Mutating a minibinder against a DUF4031 domain-containing protein

The target is a DUF4031 domain-containing protein with this sequence: MILIDPPLWPFRGRVWSHMVSDSSYEELHVFAARLGVPPRAFDRDHYDVPSELYQRAIDLGASPVGCQELLSRLTRAGLRRPKRRPTRPPGTAAMNPVPGT

The binder starts from this sequence: SKEELEEDIEEFEEFEEEMDELLAELNEEDRAEYEKLREELRESFKKLVKLAKRKNSPAVFWGMEGILKMYKDLIEEAKEKAAQ

Co-folded model of the target and the binder:
Amino acid sequence: MILIDPPLWPFRGRVWSHMVSDSSYEELHVFAARLGVPPRAFDRDHYDVPSELYQRAIDLGASPVGCQELLSRLTRAGLRRPKRRPTRPPGTAAMNPVPGT
Amino acid sequence: SKEELEEDIEEFEEFEEEMDELLAELNEEDRAEYEKLREELRESFKKLVKLAKRKNSPAVFWGMEGILKMYKDLIEEAKEKAAQ
Repeated sequence: MILIDPPLWPFRGRVWSHMVSDSSYEELHVFAARLGVPPRAFDRDHYDVPSELYQRAIDLGASPVGCQELLSRLTRAGLRRPKRRPTRPPGTAAMNPVPGT
Repeated sequence: SKEELEEDIEEFEEFEEEMDELLAELNEEDRAEYEKLREELRESFKKLVKLAKRKNSPAVFWGMEGILKMYKDLIEEAKEKAAQ
């Protein structure tokens, strides 16, 4: 299932949503192509979708959900790919890969 | 967590310092453009920090990851501009 959250992230004169699949990256890439979102908008586990395409995504079959539910479903599907956070610059060992660790 | 928030704030401040150096190398037109864009990121990041202090939500930290990614990308763009 394709899921999309409300456009809440302003940048470069636009406001952005996250779009994910709770099933596979292949489903997500196919849907993004149908929506007209370019491959460069893909960021590890989601597409950044401008608000101008939000309603069209819903019309094409994306389910609108809140950001917290979106993240929860992505994680449960095993598709969440958090960015690797560098710990402090050289000499520091601590790593923080996941929320709540 | 509080540690995650402190690390994200520190990373954002490091990007701010790096951008300061890059802005000094850009022409006036490009400097104005990148200053405006980083102000957008700063405003969004401040809102997320306020939310993270009120409730420890994974979605808020996911949003901060996105802002940090956008800033890193903006810095790489500015580096390419400065090298021209």

All structures and effects described here come from comparing computed models of the complex, and none has been measured.

1. The first variant changes L to N at position 37, in the binder's second helix, where the leucine lies against target residues F11 and R12. The mutation is predicted to be harmless but brings no gain, so the parent sequence stays as it is. The asparagine keeps R12 and lets go of F11, which suggests that this particular hydrophobic contact is dispensable.

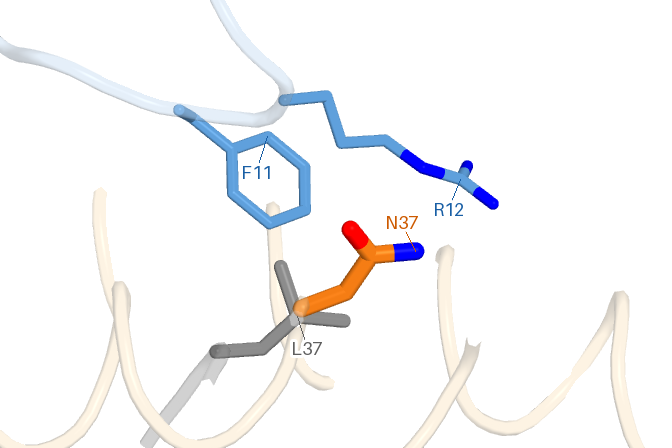
L to N at position 37, with the old side chain in gray, the new one in orange, and target residues F11 and R12 in blue. These views use one predicted model apiece and draw its polar contacts as dashes; only those that persist from model to model count as bonds in the text.

2. One turn along, L to F at position 41 replaces another leucine resting on the target's F11. Predicted affinity decreases, and the leucine stays. The complex can no longer be modelled with confidence, so there are no new contacts to read, though the ring may be too bulky for the space.

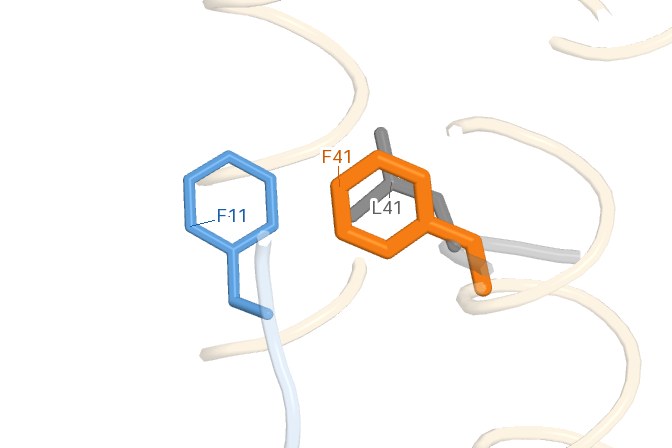
L to F at position 41, beside target F11.

3. In the third helix, E to D at position 77 shortens a side chain that forms a salt bridge with target R12. This is predicted to diminish binding and is dropped. No reliable placement of the binder emerges. Since the charge is unchanged, the likely problem is reach, aspartate being a methylene shorter.

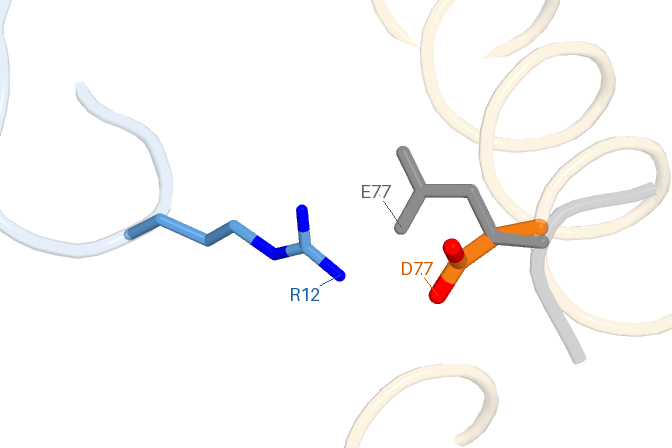
E to D at position 77, with target R12.

4. W to L at position 62 removes a large ring on the third helix that touches target H18, H46, C67, L70 and L71. The modelled interaction is about as strong as before, and the parent sequence is retained. Leucine reaches only H18, so the tryptophan apparently contributes less than its broad footprint implies.

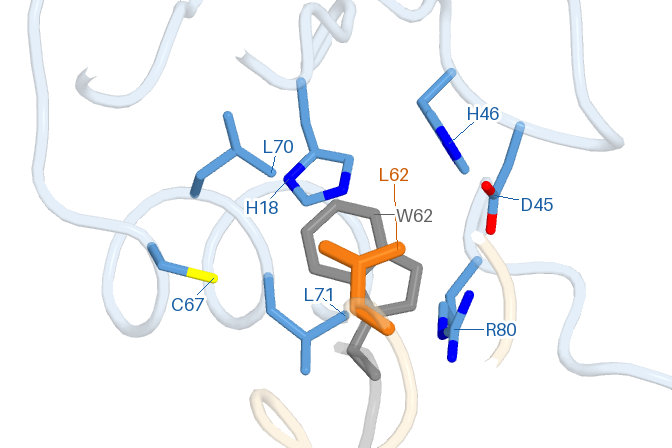
W to L at position 62, among target residues including H18, H46, C67, L70 and L71.

5. E to Q at position 10 neutralizes a first-helix residue that has no persistent contact with the target. Predicted affinity hardly moves, and the mutation is not kept. The glutamine finds no partner either. Elsewhere, binder L37 loses touch with target F11, again at no evident cost.

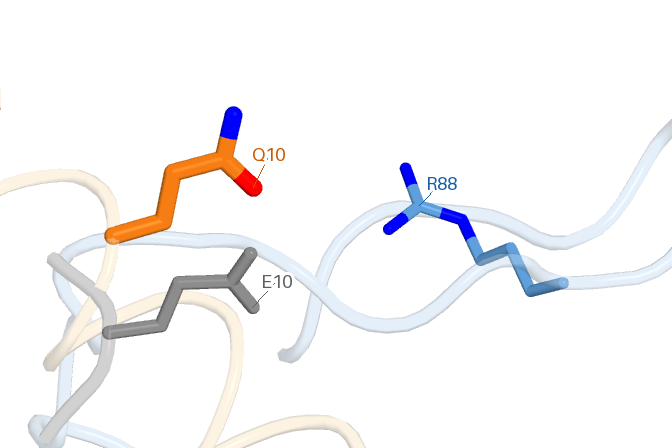
E to Q at position 10, with target R88.

6. The same exchange, E to Q at position 7, alters another first-helix glutamate without a regular partner on the target. It is predicted to be harmless, and the parent sequence stands. The glutamine does settle against target R85, but that contact seems to add little.

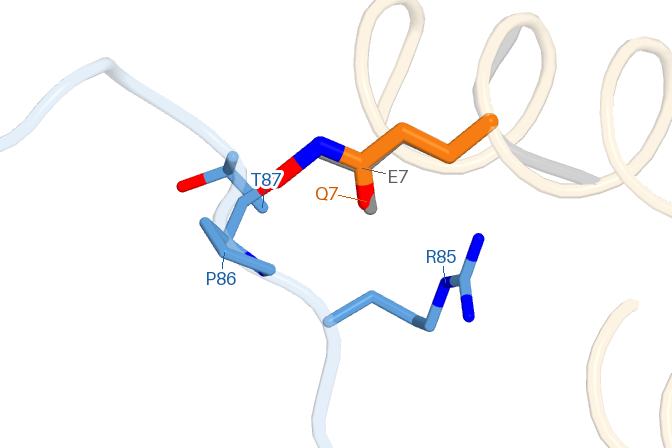
E to Q at position 7, with the old binder superposed on the new pose near target R85, P86 and T87.

7. W to Y at position 62 puts a phenol in place of the indole that contacts target H18, H46, C67, L70 and L71. The modelled interaction gets much stronger, and this variant becomes the parent sequence. The tyrosine sits against H18, H46, L71 and R80 of the target and hydrogen bonds to its D45 and H46. Leucine gives no gain here, so smaller size alone is an unlikely explanation. More probably, the site rewards a ring whose hydroxyl can engage its polar groups.

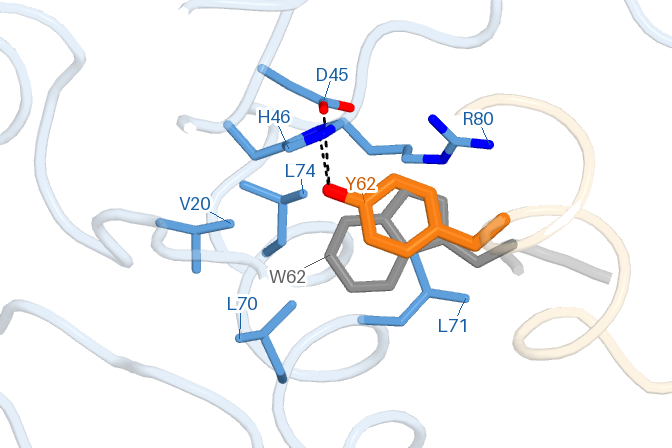
W to Y at position 62, among target residues including D45, H46, L71 and R80.

8. Further along the third helix, K to I at position 69 replaces a lysine lying against target D43. Predicted affinity decreases sharply, so the lysine is kept. The binder's position becomes too uncertain to assign contacts. A flexible, positively charged side chain plausibly suits this acidic neighbour far better than a branched hydrocarbon does.

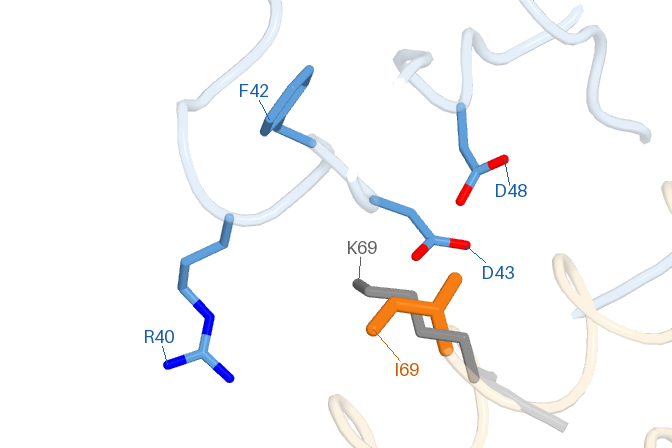
K to I at position 69, with target R40, F42, D43 and D48.

9. D to P at position 8 removes a first-helix aspartate that is salt-bridged to target R84. Predicted binding is essentially unchanged, and the mutation is left behind. Proline makes no lasting contact, so the bridge appears expendable. Proline also tends to disrupt helices, but no penalty for that shows in this comparison.

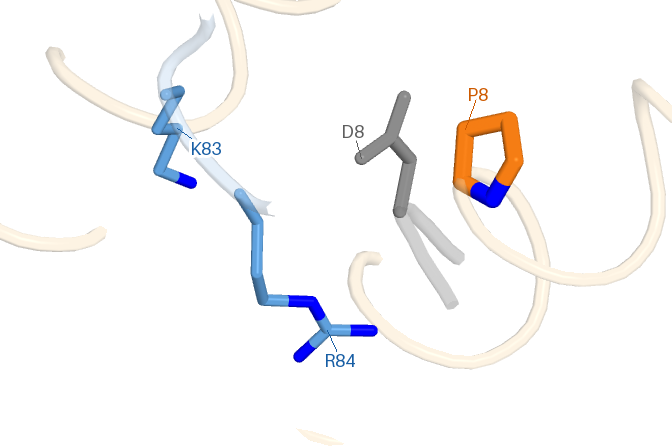
D to P at position 8, with target K83 and R84.

10. M to E at position 70 introduces a charge on the third helix where methionine leans on the target's F11 and W16. The mutation is predicted to be harmful and is discarded. The glutamate keeps F11, loses W16 and comes close to target D48. Repulsion between the acids, along with poorer coverage of the aromatic surface, probably accounts for the loss.

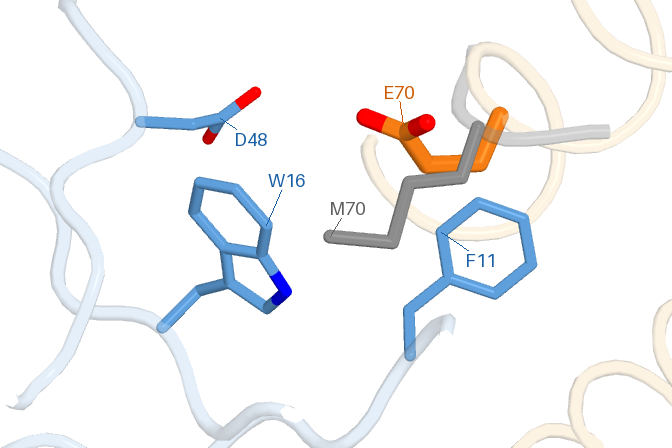
M to E at position 70, with target F11, W16 and D48.

11. G to N at position 63 adds a side chain where the third helix only grazes target W9. This is predicted to boost binding greatly, and N63 joins Y62 in the parent sequence. The asparagine both lies against W9 and hydrogen bonds to it. Binder S44 now meets W9 as well, and binder E65 gains packing against target R44. The new side chain seems to fill a gap with suitable polar chemistry, perhaps seating both helices better.

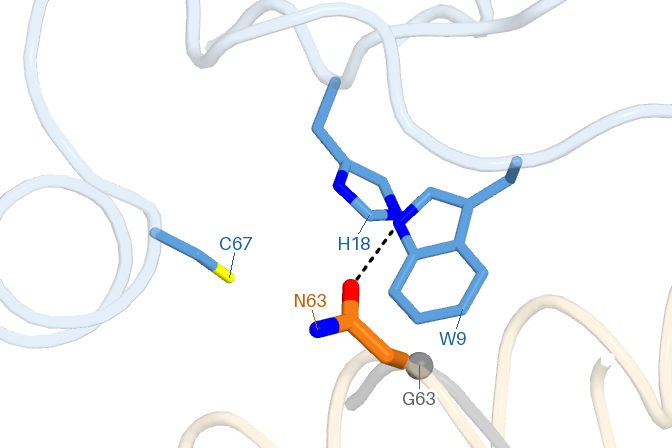
G to N at position 63, with target W9, H18 and C67.

12. S to V at position 44 makes that second-helix neighbour of target W9 larger and nonpolar. The modelled interaction gets weaker, and serine stays. Valine touches target P10 in addition to W9, but binder E40 comes away from target F11, and binder E65 loses its packing against target R44. The branched side chain may nudge the binder out of position, costing more than it adds locally.

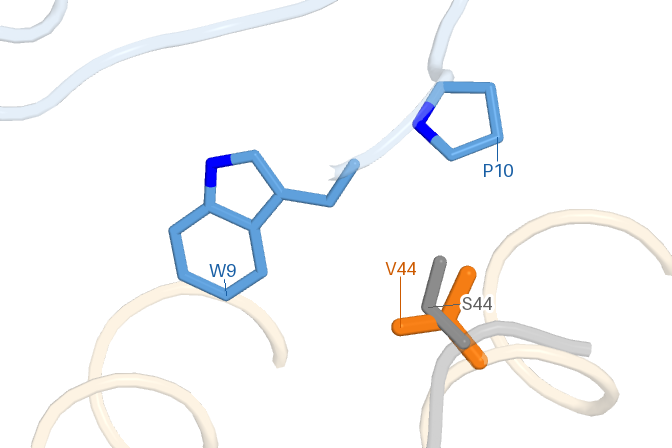
S to V at position 44, beside target W9 and P10.

13. G to N at position 66 replaces a third-helix glycine that has no consistent contact with the target. The predicted effect is neutral, so the glycine remains. The asparagine hydrogen bonds to target R44 and touches H46. Meanwhile, binder Y62 loses its packing against target H18 and H46, and binder S57 loses a hydrogen bond to target Q68. Gains and losses seem to cancel.

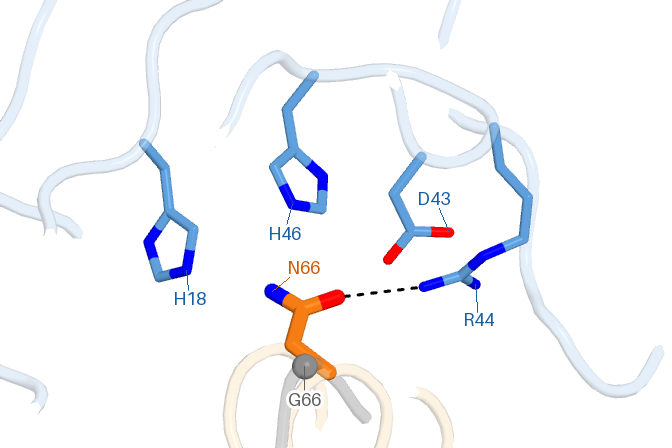
G to N at position 66, with target H18, D43, R44 and H46.

14. M to W at position 70 enlarges the residue that rests on target F11 and W16. Predicted affinity increases, and the tryptophan enters the parent sequence. It spans the target's W9, F11, W16 and D48 and hydrogen bonds to D48, while binder E40 gains a hydrogen bond to the backbone of target G13. The indole probably suits both sides of this site, offering ring surface to the aromatics and a donor to the acid that would repel glutamate.

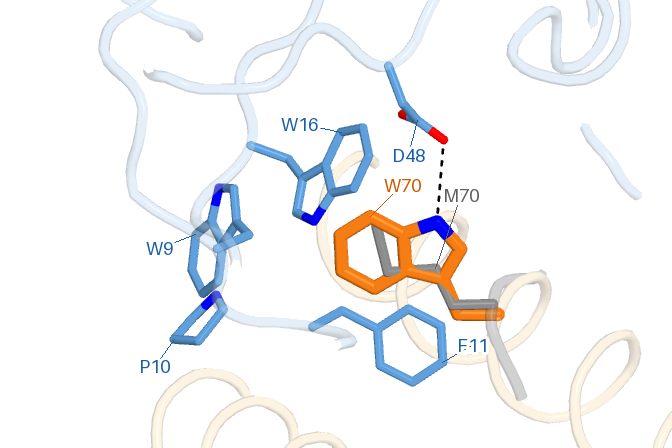
M to W at position 70, with target W9, P10, F11, W16 and D48.

15. L to Y at position 41 again exchanges the second-helix leucine that contacts target F11. The mutation is predicted to be very harmful and is not carried forward. Tyrosine still touches F11, but the adjacent binder residue E40 loses both its contact with F11 and its hydrogen bond to target G13. Taken with the phenylalanine variant, this suggests that an aromatic ring fits poorly where leucine sits.

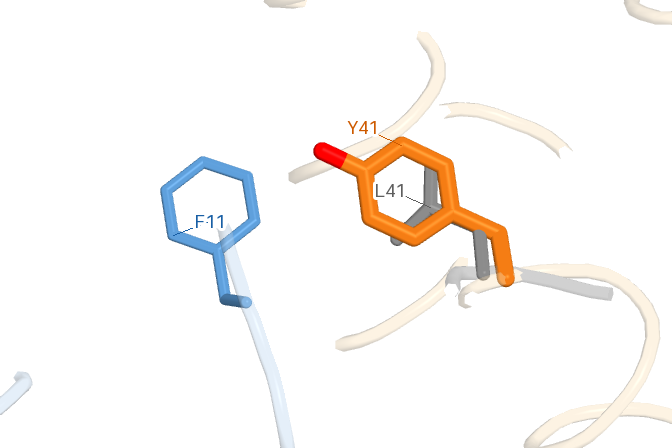
L to Y at position 41, beside target F11.

16. L to I at position 68 moves the branch point of a third-helix side chain that just brushes target K83. The modelled interaction holds steady, and leucine is retained. Isoleucine makes the same glancing contact, presumably too slight for its shape to matter.

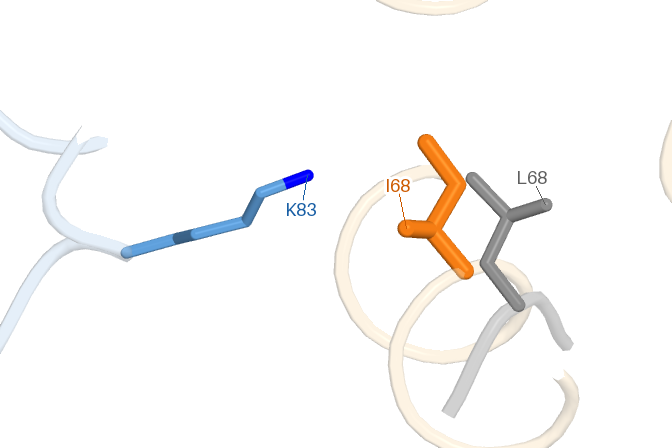
L to I at position 68, with target K83.

17. E to A at position 40 truncates a second-helix glutamate that lies on target F11 and hydrogen bonds to the backbone of R12 and G13. This is predicted to be harmless, though not helpful, and the parent sequence is unchanged. Alanine loses those interactions and only skims target P10. The contacts do not explain why this costs so little.

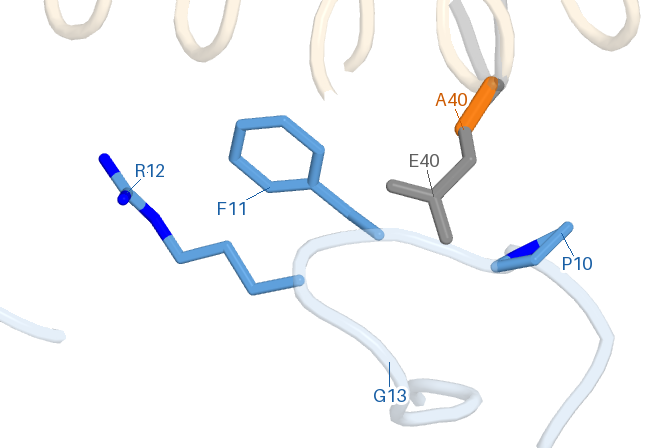
E to A at position 40, with target P10, F11, R12 and G13.

The best design carries W to Y at position 62, G to N at position 63 and M to W at position 70. Its interface is modelled with confidence, and it is predicted to bind far better than the starting design. Its sequence is: SKEELEEDIEEFEEFEEEMDELLAELNEEDRAEYEKLREELRESFKKLVKLAKRKNSPAVFYNMEGILKWYKDLIEEAKEKAAQ

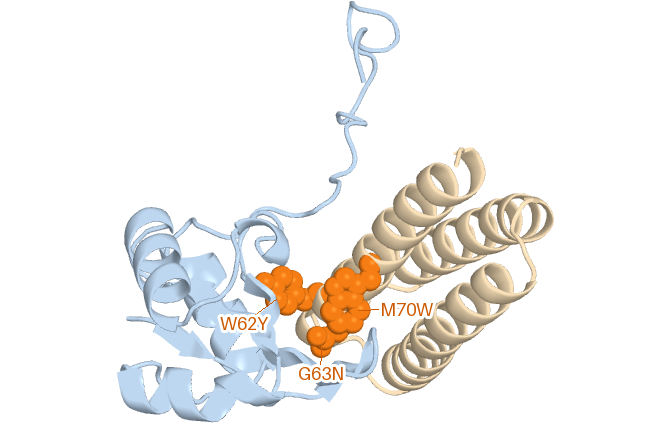
The final complex, with the target in pale blue, the binder in pale orange and the side chains that differ from the start as orange spheres.

The predictions favor a binder whose third helix combines packing with hydrogen bonding. That means tyrosine at 62 for the target's D45 and H46, asparagine at 63 for its W9, and tryptophan at 70 for the aromatic patch of W9, F11 and W16 and the adjoining D48. On the same helix, they favor keeping lysine at 69 beside target D43 and the full length of glutamate at 77 for target R12. On the second helix, they prefer modest side chains, with leucine at 41 against target F11 and serine at 44 against target W9.

They disfavor phenylalanine or tyrosine at binder position 41, valine at 44, isoleucine at 69, a negative charge at 70 and a shorter acid at 77. Positions 7, 8, 10, 37, 40, 66 and 68 each tolerate the one mutation tried, without benefit. Extra contacts alone do not ensure higher predicted affinity: the favored mutations add a hydrogen bond within a packed site while leaving the rest of the interface in place.